The target is a GFA family protein from Pseudomonadota.

Target sequence: MLLKGSCHCRAVRFSVRSHTPVPYLHCYCSICRKTAGGSGSAINILGEAASLKITGKAHVAVYRPRRGLRHFCRKCGSALWISDARWAEWVYPFASALDTPLPVPRERQHILLDSKAPWVRVPSGGGEKRFRGYPREAIIDWHRKRKLLAP

Starting nanobody binder, numbered sequentially like the target: QVQLVESGGGLVQAGGSLRLSCAASRRLSDSYIMAWFRQAPGKEREFVAKIAWFLGITTYGDSVKGRFTISRDKGKNTVYLQMDSLKPEDTAVYYCAAKRYLYPFRYGDEYDYWGQGTQVTVSS

The two are predicted to dock like this:
Amino acid sequence: MLLKGSCHCRAVRFSVRSHTPVPYLHCYCSICRKTAGGSGSAINILGEAASLKITGKAHVAVYRPRRGLRHFCRKCGSALWISDARWAEWVYPFASALDTPLPVPRERQHILLDSKAPWVRVPSGGGEKRFRGYPREAIIDWHRKRKLLAP
Amino acid sequence: QVQLVESGGGLVQAGGSLRLSCAASRRLSDSYIMAWFRQAPGKEREFVAKIAWFLGITTYGDSVKGRFTISRDKGKNTVYLQMDSLKPEDTAVYYCAAKRYLYPFRYGDEYDYWGQGTQVTVSS
């Protein structure tokens, strides 16, 4: 599935292919919480690094809080994607930066809850799973088992 | 709980070729990444090559790029390392390793499963 994204000011536009486009995995870590600027979590999509095409690359800035590189628009601040040299075959667009409609998840996972801000409510009930750290199920396996892999 | 068994090591003259195999004890899911590492006596373990099980995407260490080729056969649960234009500097114990790609931004680059290793010796 080809995913198209942009920053809010549109100085940066990009495309990336993903086989795992369902935005089911909500990360509550302090880096995601602070760099995304939303309501306490962020969602990243697993994409093929070799398929990433960027228009307006000169406007892409990088932040290195640890080993991962967080790419954002230097003009408007929009979070765009994450890369990590240890996993060079992948790139991780923020779901919030994608203009292509994503499949609606029937179930969600909430991870790294030990780092959640205290004012953030995590949805409860059927279809919501909670993890203090990381779940054991890989993103690719989660999609495959549910027959949700995209070409 | 994956057991990895390497084979195909041995003695070879410089300029020669050798093919290593690593068989997994069970079918690997698409979330696996398989890799080869090597360690010569008195040196730190060195990354050689890796392959993503899902799409077959490969990555090579700088010292072996252009000479070594990693490949996989999903049906046989086996990863291969074709080593061409071998040099004495390639002499090492070669290890097969496996890890699962689980989540974006997961810290740590640790492989969960390791084989016992196979010796490759390149004579001049």

All structures and binding outcomes here come from computation, not experiment.

Q: What does the binder substitution D30Q do in CDR1?

A: It is predicted to be strongly deleterious. D30 lies against the target's R144 and forms a salt bridge with it. Glutamine lacks the negative charge, a plausible reason, although Q30 cannot be placed reliably. The starting design remains the baseline.

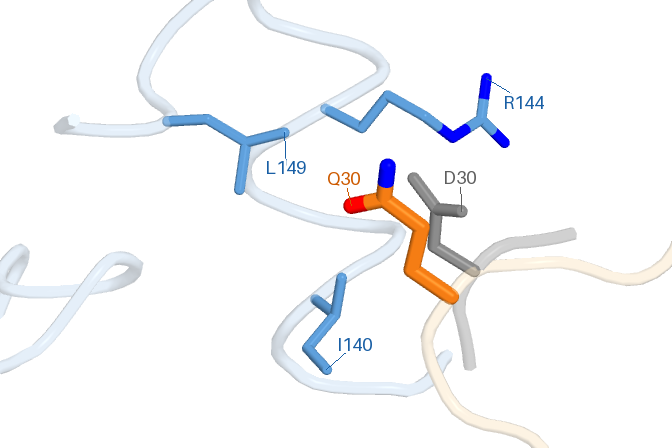
D30Q beside target I140, R144 and L149, with the old side chain gray, the new one orange and target residues blue. Dashes in these pictures mark polar contacts in a single prediction; only those that persist from model to model count as bonds in the text.

Q: How do I33L in CDR1 and L55F in CDR2 fare together?

A: The pair ranks lower and is dropped. I33 rests on the target's W87, while L55 sits against target H19, E48 and W90. Both replacements keep nonpolar character but change shape. Neither has a dependable modelled position, and their effects cannot be separated.

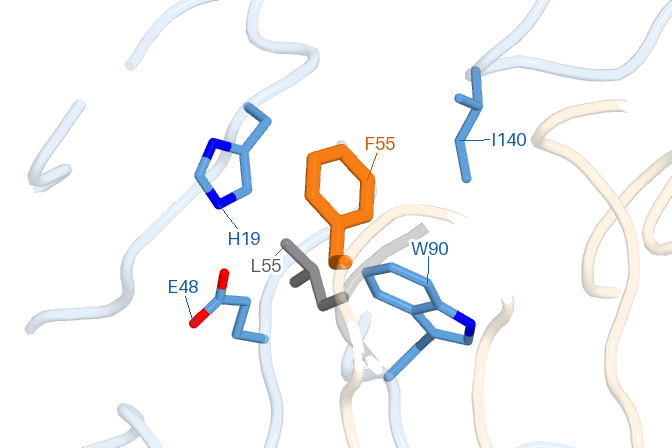
L55F with target H19, E48, W90 and I140.

Q: What happens with R100Q, Y101F and R106Y, all in CDR3?

A: The modelled interaction gets stronger, and all three enter the baseline. Q100 replaces a salt bridge to target D141 with a hydrogen bond. F101 gives up tyrosine's hydrogen bond to target Y92 but stays nestled among L46, W87, W90 and Y92, a largely aromatic pocket. Y106 meets target Y134, as the arginine did. The contacts do not explain the gain, and no single substitution can claim it.

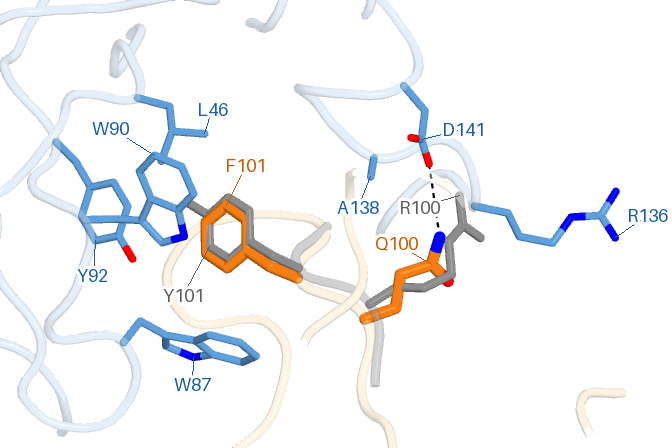
Y101F and R100Q among target L46, W87, W90, Y92, R136, A138 and D141.

Q: What is the effect of F101M?

A: It is predicted to be neutral, so F101 stays. Methionine retains target W87 and W90 but loses L46 and Y92, and binder Y107 loses a backbone hydrogen bond to target R86. A long, flexible nonpolar chain apparently stands in adequately for the ring.

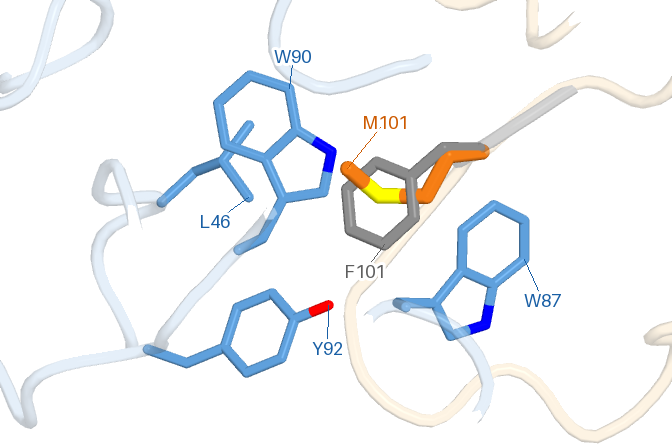
F101M with target L46, W87, W90 and Y92.

Q: And F101V?

A: This is expected to hurt and is set aside. Of the pocket residues, valine reaches only target W87. Binder Y107 gains contact with target Y134, but binder L102 loses its backbone hydrogen bond with target I139. Together with methionine's result, this suggests that position 101 needs reach more than aromaticity.

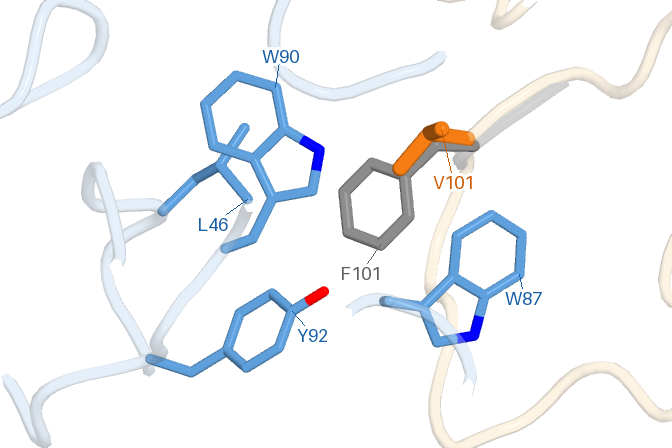
F101V with target L46, W87, W90 and Y92.

Q: What comes of K99I in CDR3?

A: It is computed to be favorable and joins the baseline. Both side chains lean on target W87, but target R86 now makes new hydrogen bonds, through its backbone to binder K50 and with the backbones of binder Y106 and G108. Isoleucine may suit the tryptophan better, and removing a positive charge may help R86 settle nearby.

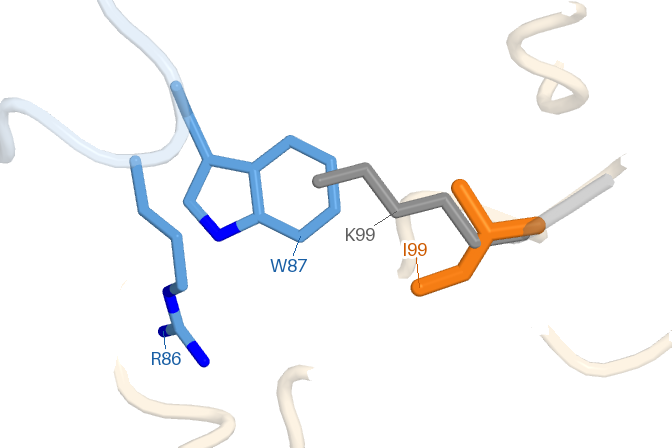
K99I beside target R86 and W87.

Q: How does a round combining S29N, L102P and D109E turn out?

A: It ranks far lower, and none is kept. N29 preserves the hydrogen bond to target D141, and E109 the salt bridge to target R67. P102, however, loses leucine's contact with target A138 and its backbone hydrogen bond with I139, which it now only grazes. Contacts gained elsewhere with target N44 and Y134 do not compensate. Proline, lacking a backbone NH, is the likeliest cause, though it is not tested alone.

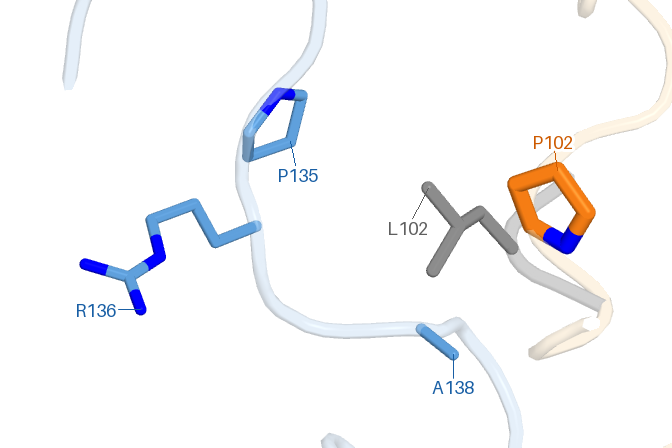
L102P near target P135, R136 and A138.

Q: What does W53L do in CDR2?

A: It is predicted to be beneficial and is carried forward. Neither residue touches the target consistently. Binder K74 no longer sits close to the like-charged target R144, which could ease repulsion. That also happens in the previous round, however, so the explanation is tentative.

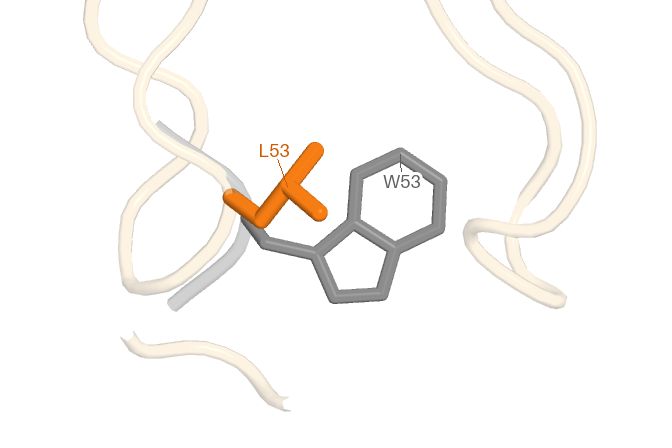
W53L, with no target residue close enough to be drawn.

Q: What about G108N in CDR3?

A: The modelled interaction is essentially unchanged, and glycine stays. G108 brushes target R86, whereas asparagine brushes W87, and binder D109 gains contact with R86. This position seems peripheral, with room for a small side chain.

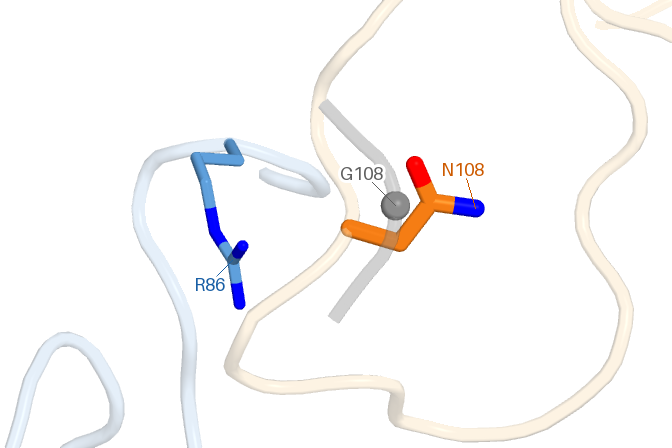
G108N near target R86.

Q: How does L55K compare with the baseline?

A: It is computed to be unfavorable, so leucine remains. Lysine keeps target H19 but loses E48 and W90, and makes no salt bridge with the glutamate. Giving up nonpolar contact with the tryptophan may be the cost.

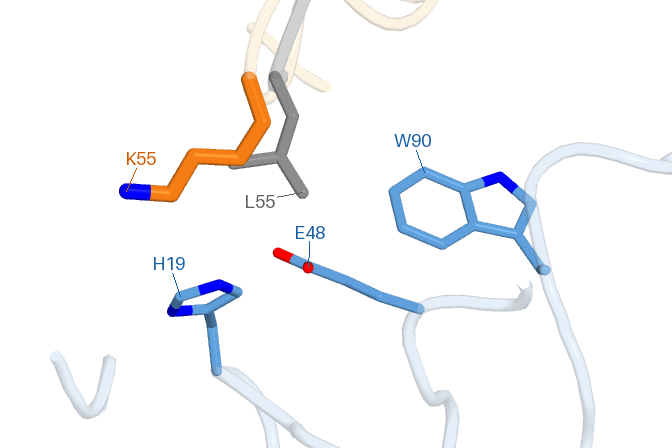
L55K with target H19, E48 and W90.

Q: What follows from Q100H?

A: The design ranks lower, and Q100 is retained. Histidine still hydrogen bonds to target D141, but binder S29 stops doing so. Binder Y103 loses its hydrogen bond and contact with target P135 while gaining I111, and binder Y107 gains target W87. The rigid ring may displace neighbors that glutamine accommodates.

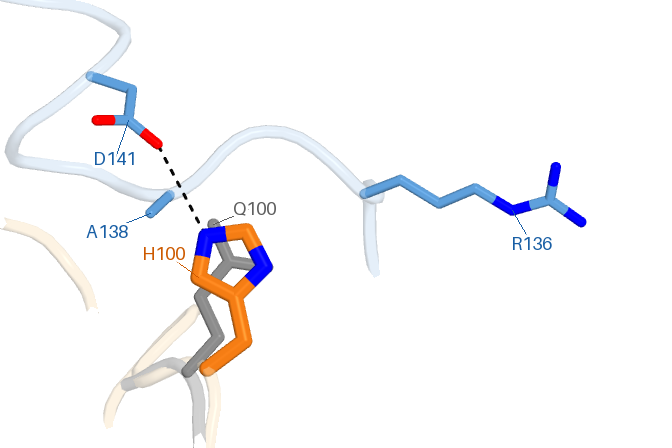
Q100H with target R136, A138 and D141.

Q: What does F54M do in CDR2?

A: The modelled interaction gets much weaker, so F54 stays. Phenylalanine spans target H19, W90, I140 and L149, and methionine misses L149. Binder I57 also loses target W90, though binder S31 gains I140. Unlike position 101, this site seems to need a broad, flat ring.

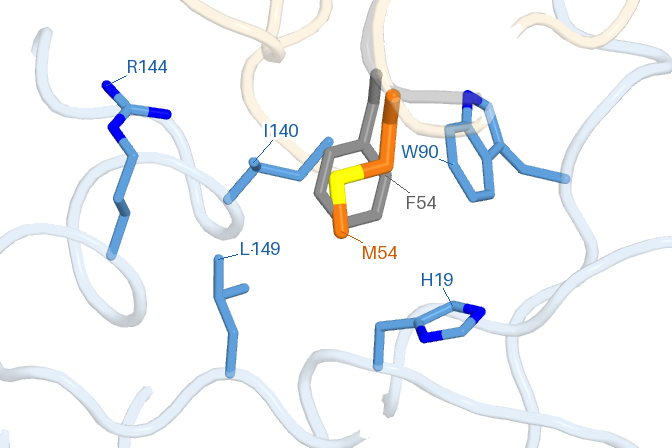
F54M among target H19, W90, I140, R144 and L149.

Q: What is the result of L55N?

A: It is expected to hurt badly and is discarded. Asparagine hydrogen bonds to target E48 but gives up leucine's snug fit against H19, E48 and W90, and binder I57 loses W90 too. The polar bond apparently cannot replace that nonpolar cover.

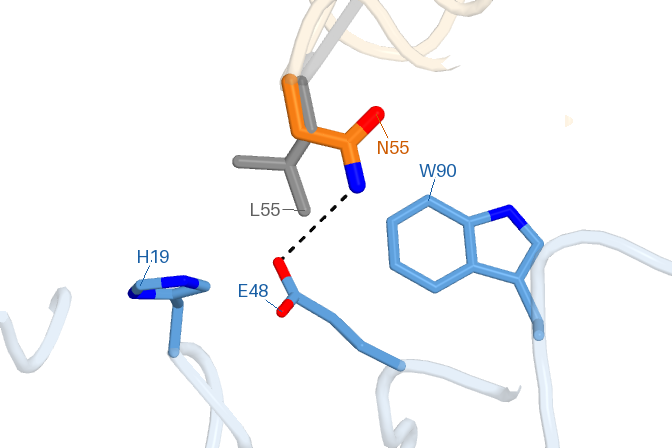
L55N with target H19, E48 and W90.

Q: And L55V?

A: Valine is predicted to be deleterious, leaving the baseline as it is. It holds target E48 and W90 but falls short of H19. Binder I57 again loses W90, while binder S31 gains target I140. Of the residues tried here, only leucine is seen to span the whole patch, suggesting that size matters alongside nonpolar character.

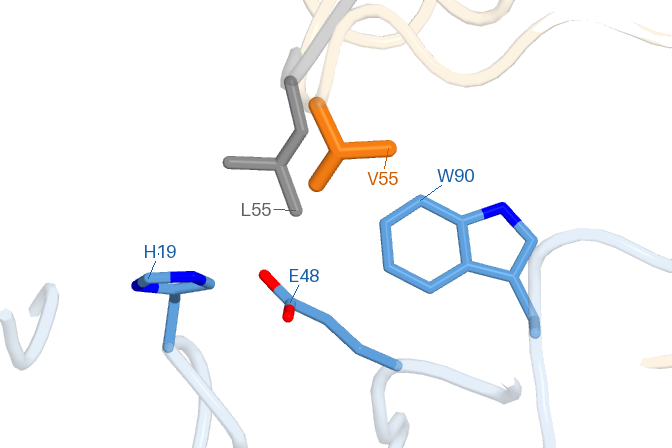
L55V with target H19, E48 and W90.

Q: What happens with S29R in CDR1?

A: It ranks about level with the baseline and is not adopted. Serine's hydrogen bond to target D141 becomes a salt bridge with closer side-chain contact. The cost of fixing a flexible arginine in place and stripping its water may offset the attraction.

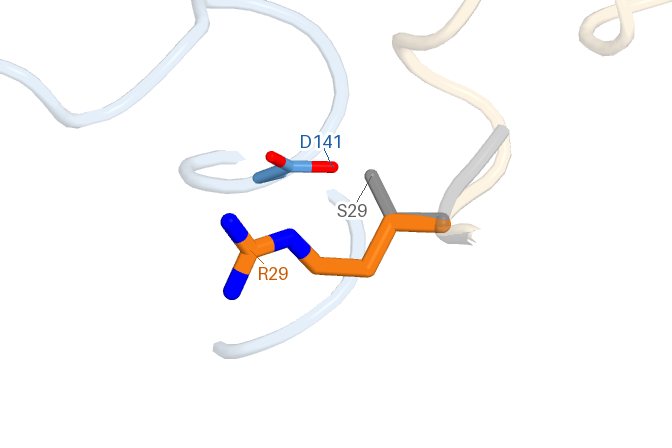
S29R beside target D141.

Q: How do I33A and D109Y fare together?

A: They are expected to help, and both enter the baseline. A33 only skims target W87, where isoleucine made firm contact. Y109 trades the salt bridge to target R67 for contact with R86 and W87. Binder F101, Y103 and F105 gain target I139, I111 and I43 respectively, though F105 loses a backbone hydrogen bond to target Y134. Alanine may make room for the tyrosine, but the round does not separate their contributions.

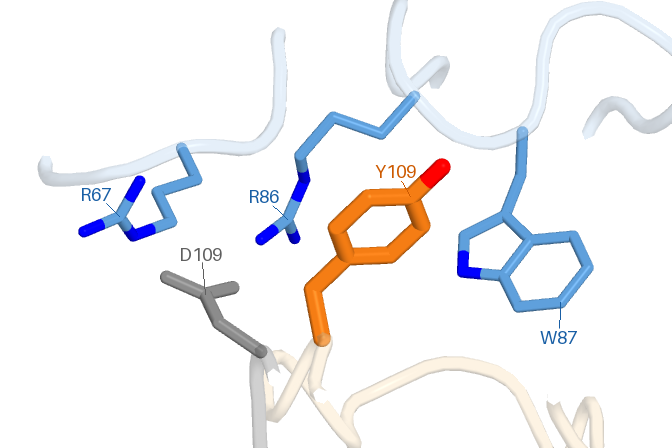
D109Y with target R67, R86 and W87.

Q: What does Y109S then do?

A: The modelled interaction gets weaker, so tyrosine stays. Serine loses target W87 and scarcely reaches R86. The binder's F101 and F105 lose target I139 and I43, while F105 regains its hydrogen bond to Y134. Since both residues carry a hydroxyl, the ring seems to be what counts.

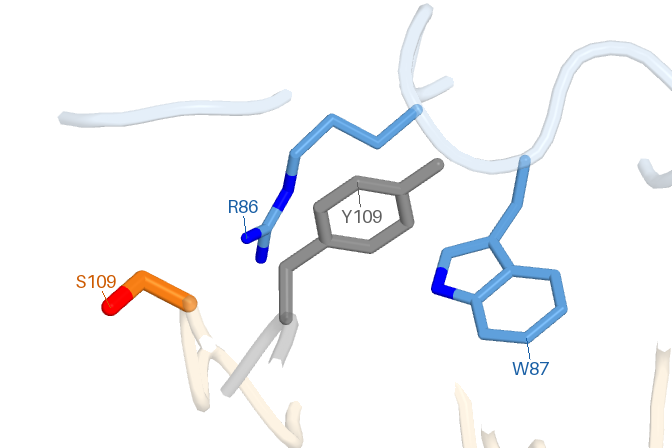
Y109S near target R86 and W87.

Q: What is the effect of I57P in CDR2?

A: It is predicted to be neutral and is not kept. Proline lies against target E89 and W90, just as isoleucine does. Binder A33 gains target W87, while binder Y103 loses target I139. A compact nonpolar residue seems sufficient here.

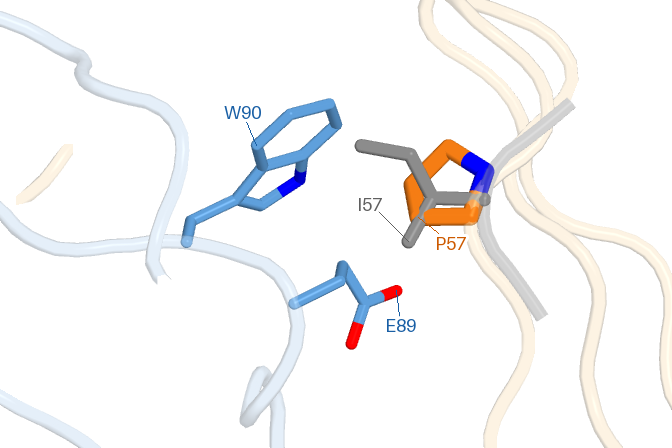
I57P beside target E89 and W90.

The best design carries I33A, W53L, K99I, R100Q, Y101F, R106Y and D109Y. It ranks far higher than the start, with a confidently predicted interface.

Final sequence: QVQLVESGGGLVQAGGSLRLSCAASRRLSDSYAMAWFRQAPGKEREFVAKIALFLGITTYGDSVKGRFTISRDKGKNTVYLQMDSLKPEDTAVYYCAAIQFLYPFYYGYEYDYWGQGTQVTVSS

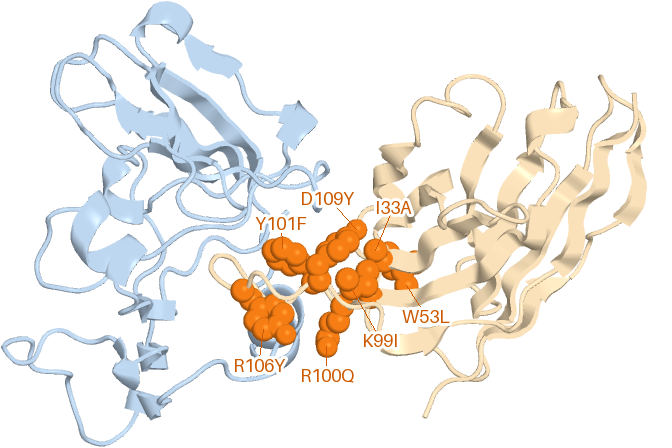
The final complex, with the target pale blue, the binder pale orange and side chains that differ from the start as orange spheres.

The predictions favor nonpolar cover over the target's aromatic patch around W87, W90 and Y92. On the binder, that means phenylalanine or methionine at 101, isoleucine at 99, and tyrosine at 109 against target R86 and W87. Toward target H19, they favor phenylalanine at 54 and leucine at 55, with leucine over tryptophan at 53. Binder Y103, P104 and F105 also make close contacts, though they are never varied.

Among polar contacts, the predictions favor aspartate at binder position 30 facing target R144, glutamine at 100 and serine or arginine at 29 facing target D141, and probably an intact backbone hydrogen bond between binder 102 and target I139. They argue against a short side chain at 101, methionine at 54, polar or smaller residues at 55, histidine at 100, serine at 109 and, less certainly, proline at 102.